The target is 2-dehydro-3-deoxygalactonokinase from Donghicola: MTSSAKNSPWHGALIEGATATLWTFDAGRAMGPAQTETLPDNAIIAGDSSYTLAVPCPVIPDALPSSGPQRVLPTVTQAAPRDRLTWARVAAIGFQSLNPEWDGILCLPGHDTTYWVHLSAKEIVSFQGCATPQLARTLNASTTPETEAAEQTMSRPANLAAQIHTAQVSQNANALLGHLLGAEIAATRPYWLGQEVALIGTTPITEAYATILNAQHVPLIRADGTKMVEKGFQILNAL

The starting binder is a nanobody (VHH): DVQLVESGGGLVQPGGSLRLSCAASESLSRLVAVAWYRQGPGEQRELVAVIRLFGGTEYADSVKGRFTISRDNAKNMVYLLMSNLRPEDTAVYYCNRSRNAPWGQGTQVTVSS

Predicted complex (target, then binder):
Amino acid sequence: MTSSAKNSPWHGALIEGATATLWTFDAGRAMGPAQTETLPDNAIIAGDSSYTLAVPCPVIPDALPSSGPQRVLPTVTQAAPRDRLTWARVAAIGFQSLNPEWDGILCLPGHDTTYWVHLSAKEIVSFQGCATPQLARTLNASTTPETEAAEQTMSRPANLAAQIHTAQVSQNANALLGHLLGAEIAATRPYWLGQEVALIGTTPITEAYATILNAQHVPLIRADGTKMVEKGFQILNAL
Amino acid sequence: DVQLVESGGGLVQPGGSLRLSCAASESLSRLVAVAWYRQGPGEQRELVAVIRLFGGTEYADSVKGRFTISRDNAKNMVYLLMSNLRPEDTAVYYCNRSRNAPWGQGTQVTVSS
């Protein structure tokens, strides 16, 4: 009766807009991800939701509320600056479970948003989302940044709008990405300055973050974003 | 497999209101999103409104401010409340989880004086 449920396939879903990314877990093995329009009854749902929890809060929750037949990971919120930590919380859970003594910073580049997350004493203390991945994609930036361009923007972030235009006129997609990242790195200095940063991602822009942060001599460790999401869902399923 | 069935269409005068219903055969929580589409005479189907699993909504510019999509999870229903109707809103209305999923029969809305 309940023993088959223990060994039955189950699912983790990240909700983004009108679609979801689905992982299937069977006998300890993760399969996927795959895009889906439908959700299994036993799915654990993560992403932007009406269930919320304000910082500071535990990285790993004690329990998951239900929404119909599914369990839901609450969205973490922050009032000042106003922000919502959506998909990246699952990866943070995975990372924390494997690094239980981590006090430091996570940098999680995603499709539209990069999240900078401060973890201390097993809590999410604060975070900041940045739209750099969305901007880079929309403006057709490269995936390889010019580090000199990033340094120029880091030193004078107010020049960003002009620097973007000059890069476009010059057809220099590497400088374009460099300027965008330089602005973000300047703005997120309170997160990374004097800290060890775990860079968690698998997309090409993730390597661009590594390039710029290494140029700033930030102590970095790397974790596979896909594996951190998979581990995060496994931790949530065990609650 | 979740089936979606449209109802509530009819004849209404310009400026009038009408509420369409979309009944799901199973729990709505199994669908990431449900959308209303419409197809006017000689036209292609167009997206009208979307409601996502946790209540987020989007509207086509042509109906924004006049139409409201909503959902009732307990009844497994999605609604489209149409206000200030215009002759150009005349169409067969469909609810579906996506443009690529099988279509139902739809429900006819006719706005005519």

The site combines target strand residues I15, T19, A20, I45 and the loop residues G17, A18, T36 to L39, D41, D48 to Y51, S67 to Q70 and V72. Nanobody positions are counted straight along the chain, without an antibody numbering scheme. All structures and outcomes here come from a structure prediction model, so real binding may behave differently. Each variant is compared with the reference, the best design so far. Initially that is the starting nanobody, which the model cannot place on the target with confidence.

The first mutation is L53N in CDR2, where the leucine has no reliable contacts to describe. The variant is inferior by the score and is dropped. Its placement is also uncertain, so the structure offers no explanation.

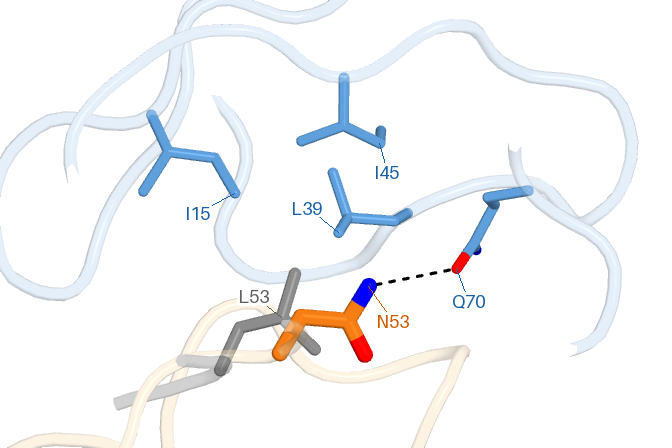
Binder mutation L53N, with the old side chain in gray, the new one in orange and target residues I15, L39, I45 and Q70 in blue. The close-ups each come from a single predicted structure, whose polar contacts are dashed; the description keeps to bonds found in a majority of the models.

Next door, F54M exchanges an aromatic ring, whose partners are likewise unknown, for a flexible thioether chain. By the score this is inferior to the start, and F54 stays. There is still no dependable pose from which to infer a reason.

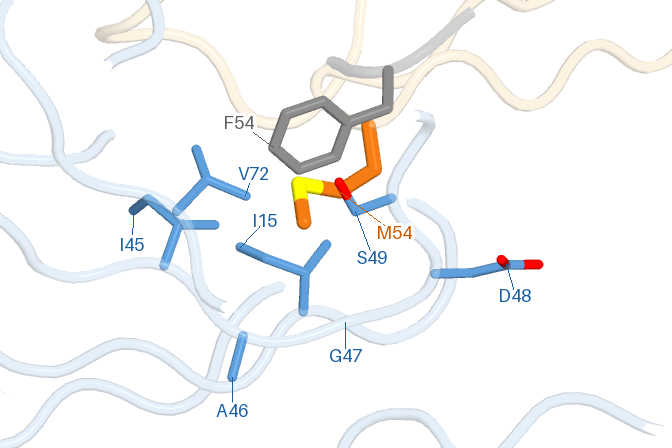
Binder mutation F54M with target residues I15, I45 to S49 and V72.

In CDR1, S29Y puts a large aromatic side chain in place of a serine with no assignable contacts. The result is far superior by the score and becomes the reference. The nanobody now has a confident placement, with Y29 lying against target S67, G68 and P69 and a backbone hydrogen bond linking it to target Q70. Glycine and proline make a good surface for a flat ring, so the tyrosine probably supplies an anchor that serine is too small to provide.

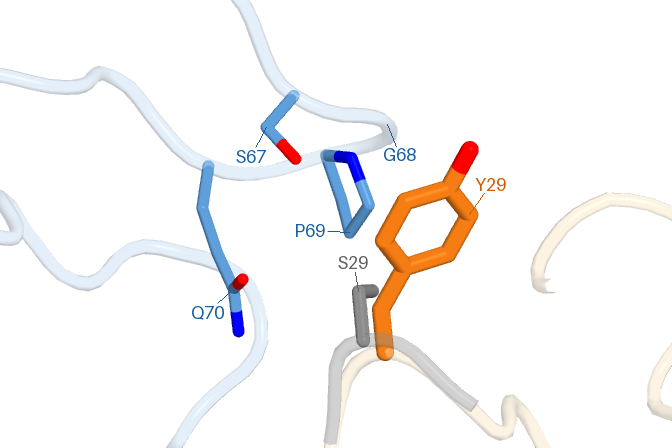
Binder mutation S29Y with target residues S67, G68, P69 and Q70.

Y29H tries a smaller, more polar ring where the tyrosine meets the target's S67 to Q70 loop. It proves inferior by the score, so Y29 is kept. The histidine touches target P69 and Q70 and hydrogen bonds to D41, but no longer covers S67 and G68. The new bond apparently does not make up for the lost packing and backbone hydrogen bond.

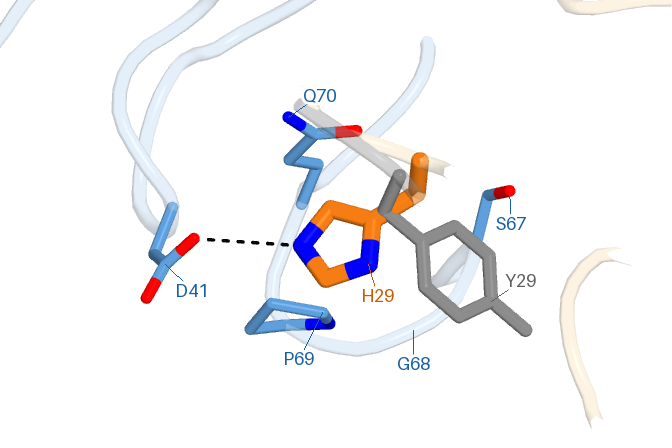
Binder mutation Y29H with target D41 and the S67 to Q70 loop.

F54H alters a ring that, in the reference, sits among target I45, S49, Y51 and V72. This variant is inferior by the score. Histidine lies against target D48 and S49, with hydrogen bonds involving the backbone at D48 and S50, and leaves I45, Y51 and V72. Elsewhere, binder Y29 gains packing against target Q70, while binder R30 loses a hydrogen bond to the target L39 backbone. The likely cost is trading a hydrophobic cluster for polar bonds that compete with water.

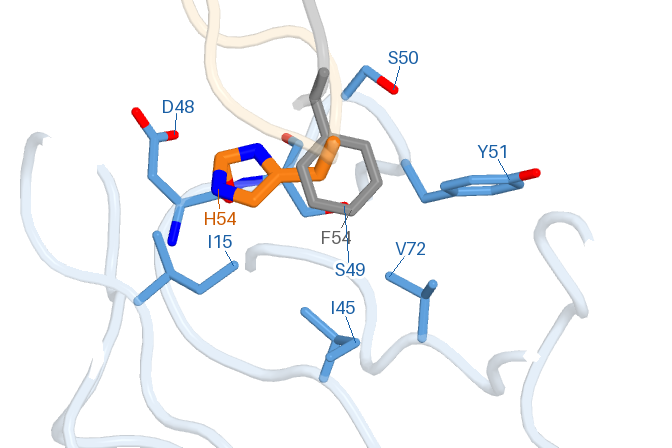
Binder mutation F54H with target residues I15, I45, D48 to Y51 and V72.

A33H enlarges a CDR1 alanine that rests on target A18. The score puts it as inferior, and the alanine remains. Histidine keeps the A18 contact, bonds to that residue's backbone and reaches target E37, while binder R30 gains contact with target L39 and D41. These added contacts do not explain the result, though accommodating a bulky polar ring may carry a cost.

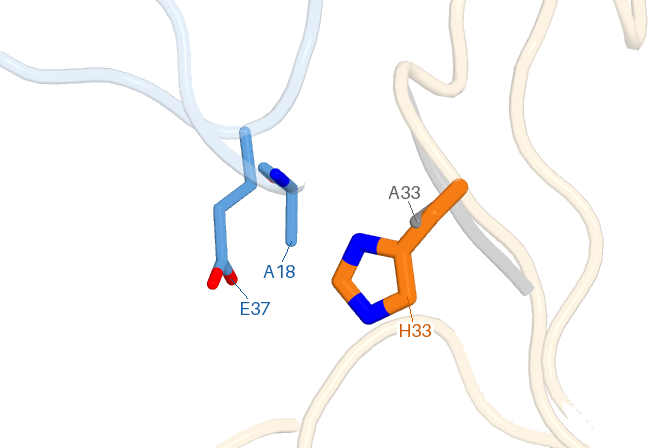
Binder mutation A33H with target residues A18 and E37.

V32T swaps a methyl for a hydroxyl on a CDR1 valine that touches target A18, T19, E37 and L39 and pairs with E37 backbone to backbone. Threonine is inferior by the score and is not retained. The backbone pairing and most of the packing survive, and the hydroxyl bonds to the backbones of target A18 and E37. Because the two side chains have nearly the same shape, the comparison suggests that burying a polar group here costs more than those bonds return.

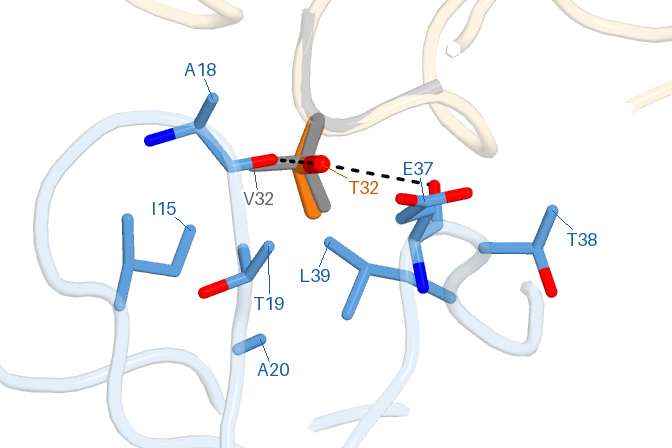
Binder mutation V32T with target residues I15, A18 to A20 and E37 to L39.

R52A removes most of a CDR2 arginine that lies against target G17 and hydrogen bonds to its backbone. Superior by the score, this variant becomes the reference, carrying S29Y and R52A. The alanine only grazes target G17 and A18. Binder V32 exchanges its contact with target A18 for A20 and T38, and binder R30 gives up a hydrogen bond to the target L39 backbone. Removing the long side chain may let CDR1 settle more comfortably against the target.

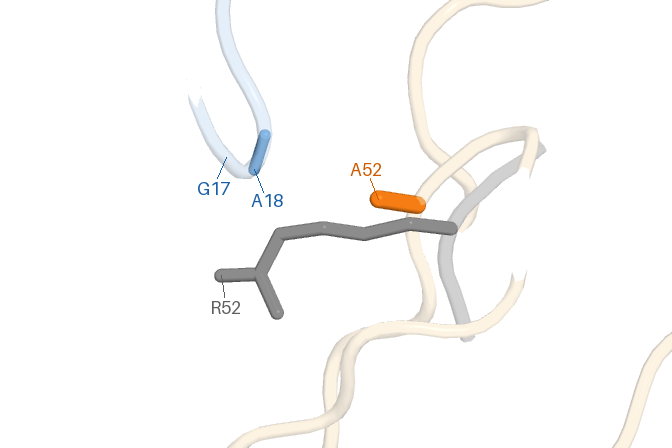
Binder mutation R52A with target residues G17 and A18.

Y29P replaces the tyrosine that covers target S67, G68 and P69 and makes the backbone hydrogen bond with Q70. The outcome is far inferior by the score. Proline retains only the P69 contact, although binder F54 picks up target S50. Losing the broad ring and the hydrogen bond probably accounts for the drop, and proline may also constrain CDR1 unfavorably.

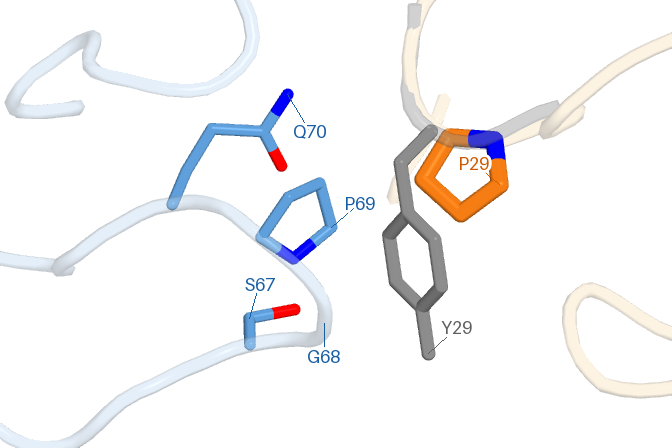
Binder mutation Y29P with target residues S67 to Q70.

A52I adds a branched hydrophobic side chain where alanine just brushes target G17 and A18. By the score it is inferior, so A52 stays. Isoleucine packs against both residues, and binder V32 returns to target A18 while losing A20 and T38. That reverses the shift seen with R52A, supporting the idea that bulk at binder position 52, charged or not, holds CDR1 in a less favorable position.

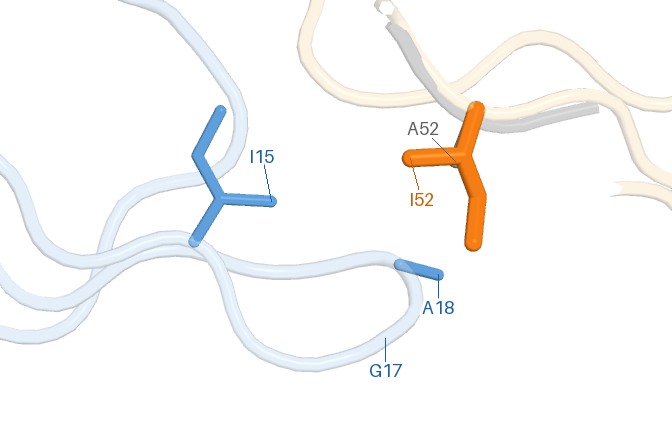
Binder mutation A52I with target residues I15, G17 and A18.

V32I adds one carbon to the valine, which now contacts target T19, A20, E37, T38 and L39. The score is essentially unchanged, and the reference keeps valine. Isoleucine preserves the backbone pairing with target E37 and reaches I15 and A18, but loses T38. Binder A52 also gains packing against target A18, and binder F54 against target S50. There seems to be room for a slightly larger nonpolar group, with no clear benefit.

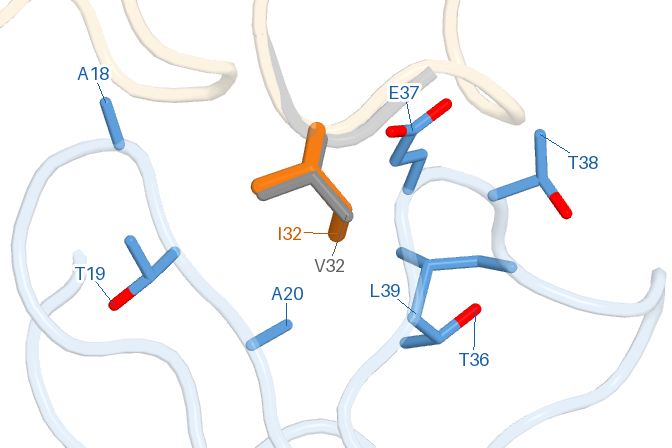
Binder mutation V32I with target residues A18 to A20 and T36 to L39.

L53R puts a long, charged side chain in place of a leucine that contacts only target I15. This variant is superior by the score, and L53R joins S29Y and R52A in the reference. Arginine lies along target I15 and L39 and hydrogen bonds to Q70 and to both the side chain and backbone of S67. Binder V32, F54 and S98 gain packing against target T36, S50 and E37, respectively. Arginine plausibly suits this spot because its aliphatic stem does the leucine's job while its tip reaches the polar loop beyond.

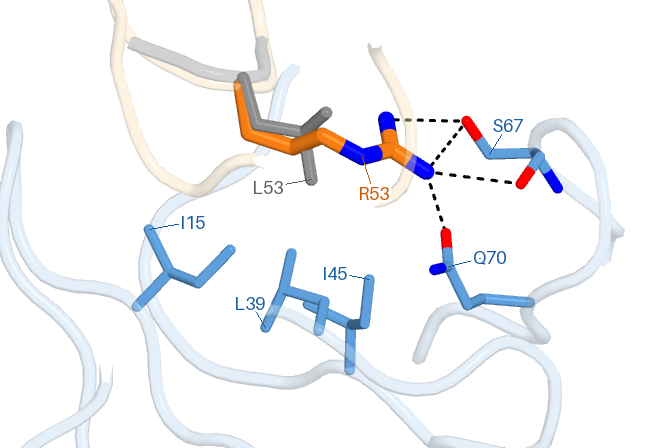
Binder mutation L53R with target residues I15, L39, I45, S67 and Q70.

V32K introduces a positive charge where valine is surrounded by target T19, A20 and T36 to L39. It is inferior by the score, by a wide margin, and the model can no longer place the nanobody reliably. No new contacts can be trusted. Despite the nearby target E37, a long, charged side chain probably cannot be accommodated in this snug spot, consistent with the milder penalty for threonine.

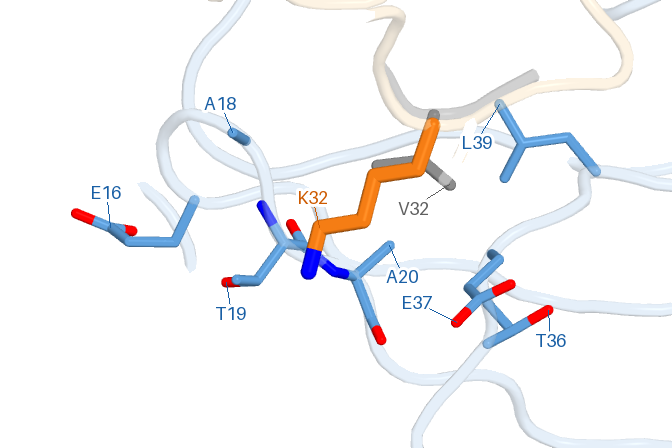
Binder mutation V32K, superimposed on the reference pose, with target residues E16, A18 to A20, T36, E37 and L39.

R53M substitutes a long, neutral side chain for the arginine that spans target I15 and L39 and bonds to S67 and Q70. Methionine comes out far inferior by the score. It touches target L39 and I45 but makes none of those hydrogen bonds, and binder V32 and S98 lose their packing against target T36 and E37, respectively. Length and nonpolar contact therefore seem insufficient without the polar tip. The earlier L53N result suggests that polarity without reach also falls short, though that variant had no reliable pose.

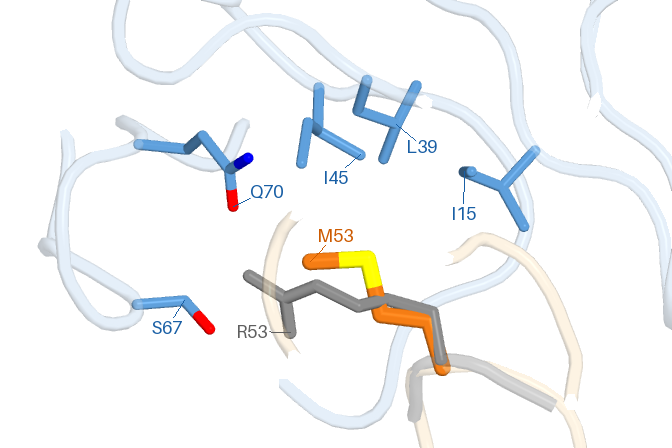
Binder mutation R53M with target residues I15, L39, I45, S67 and Q70.

F54R places arginine where the phenyl ring nestles among target I15, I45, S49, S50, Y51 and V72. By the score the variant is far inferior, and it is discarded. The new side chain contacts only target S49. Binder R53 gains a salt bridge with target D48 but leaves I15, and binder V32 exchanges target T36 and T38 for A18. Vacating the hydrophobic cluster appears to disturb the neighboring contacts as well, and the salt bridge does not compensate.

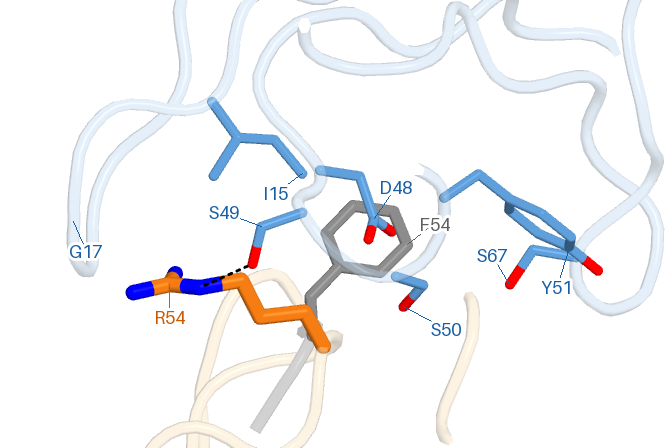
Binder mutation F54R with target residues I15, G17, D48 to Y51 and S67.

The best design overall carries S29Y, R52A and L53R. It is far superior to the start by the score, and its predicted interface is confident.

Its sequence is: DVQLVESGGGLVQPGGSLRLSCAASESLYRLVAVAWYRQGPGEQRELVAVIARFGGTEYADSVKGRFTISRDNAKNMVYLLMSNLRPEDTAVYYCNRSRNAPWGQGTQVTVSS

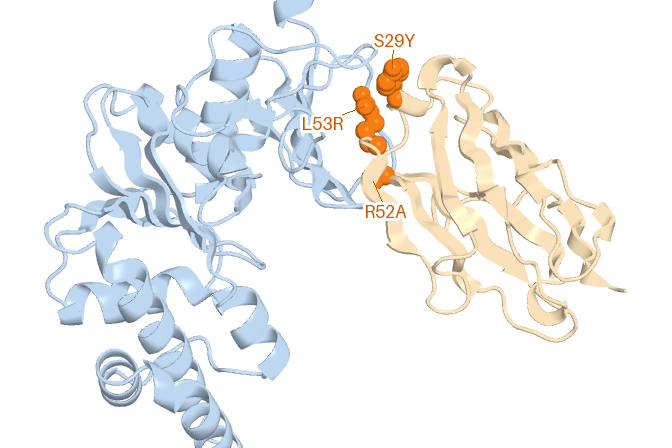
The whole final complex, with the target in pale blue, the binder in pale orange and the side chains from S29Y, R52A and L53R as orange spheres.

For this target, the predictions favor a binder anchored by two aromatic residues: tyrosine at position 29 against the target's S67 to Q70 loop, and phenylalanine at 54 in the cluster around target I15, I45, Y51 and V72. Binder position 53 does best with arginine, which combines nonpolar packing with hydrogen bonds to target S67 and Q70. Position 32 suits valine or isoleucine, with its backbone paired to target E37, while binder positions 33 and 52 do best as alanine beside target G17 and A18. In the final model, binder R30 pairs with the target L39 backbone and forms a salt bridge with D41, and CDR3 residues R97 and S98 engage target E37 through a salt bridge and a hydrogen bond, although no mutation tests these three positions.

The predictions disfavor polar or charged side chains at binder positions 32 and 54, bulk at 33 and 52, histidine or proline in place of the tyrosine at 29, and loss of the long polar reach at 53. Added hydrogen bonds alone are a poor guide to predicted binding here, and they appear most useful when the side chain keeps its nonpolar packing and carries its polar group out to the target's S67 to Q70 loop.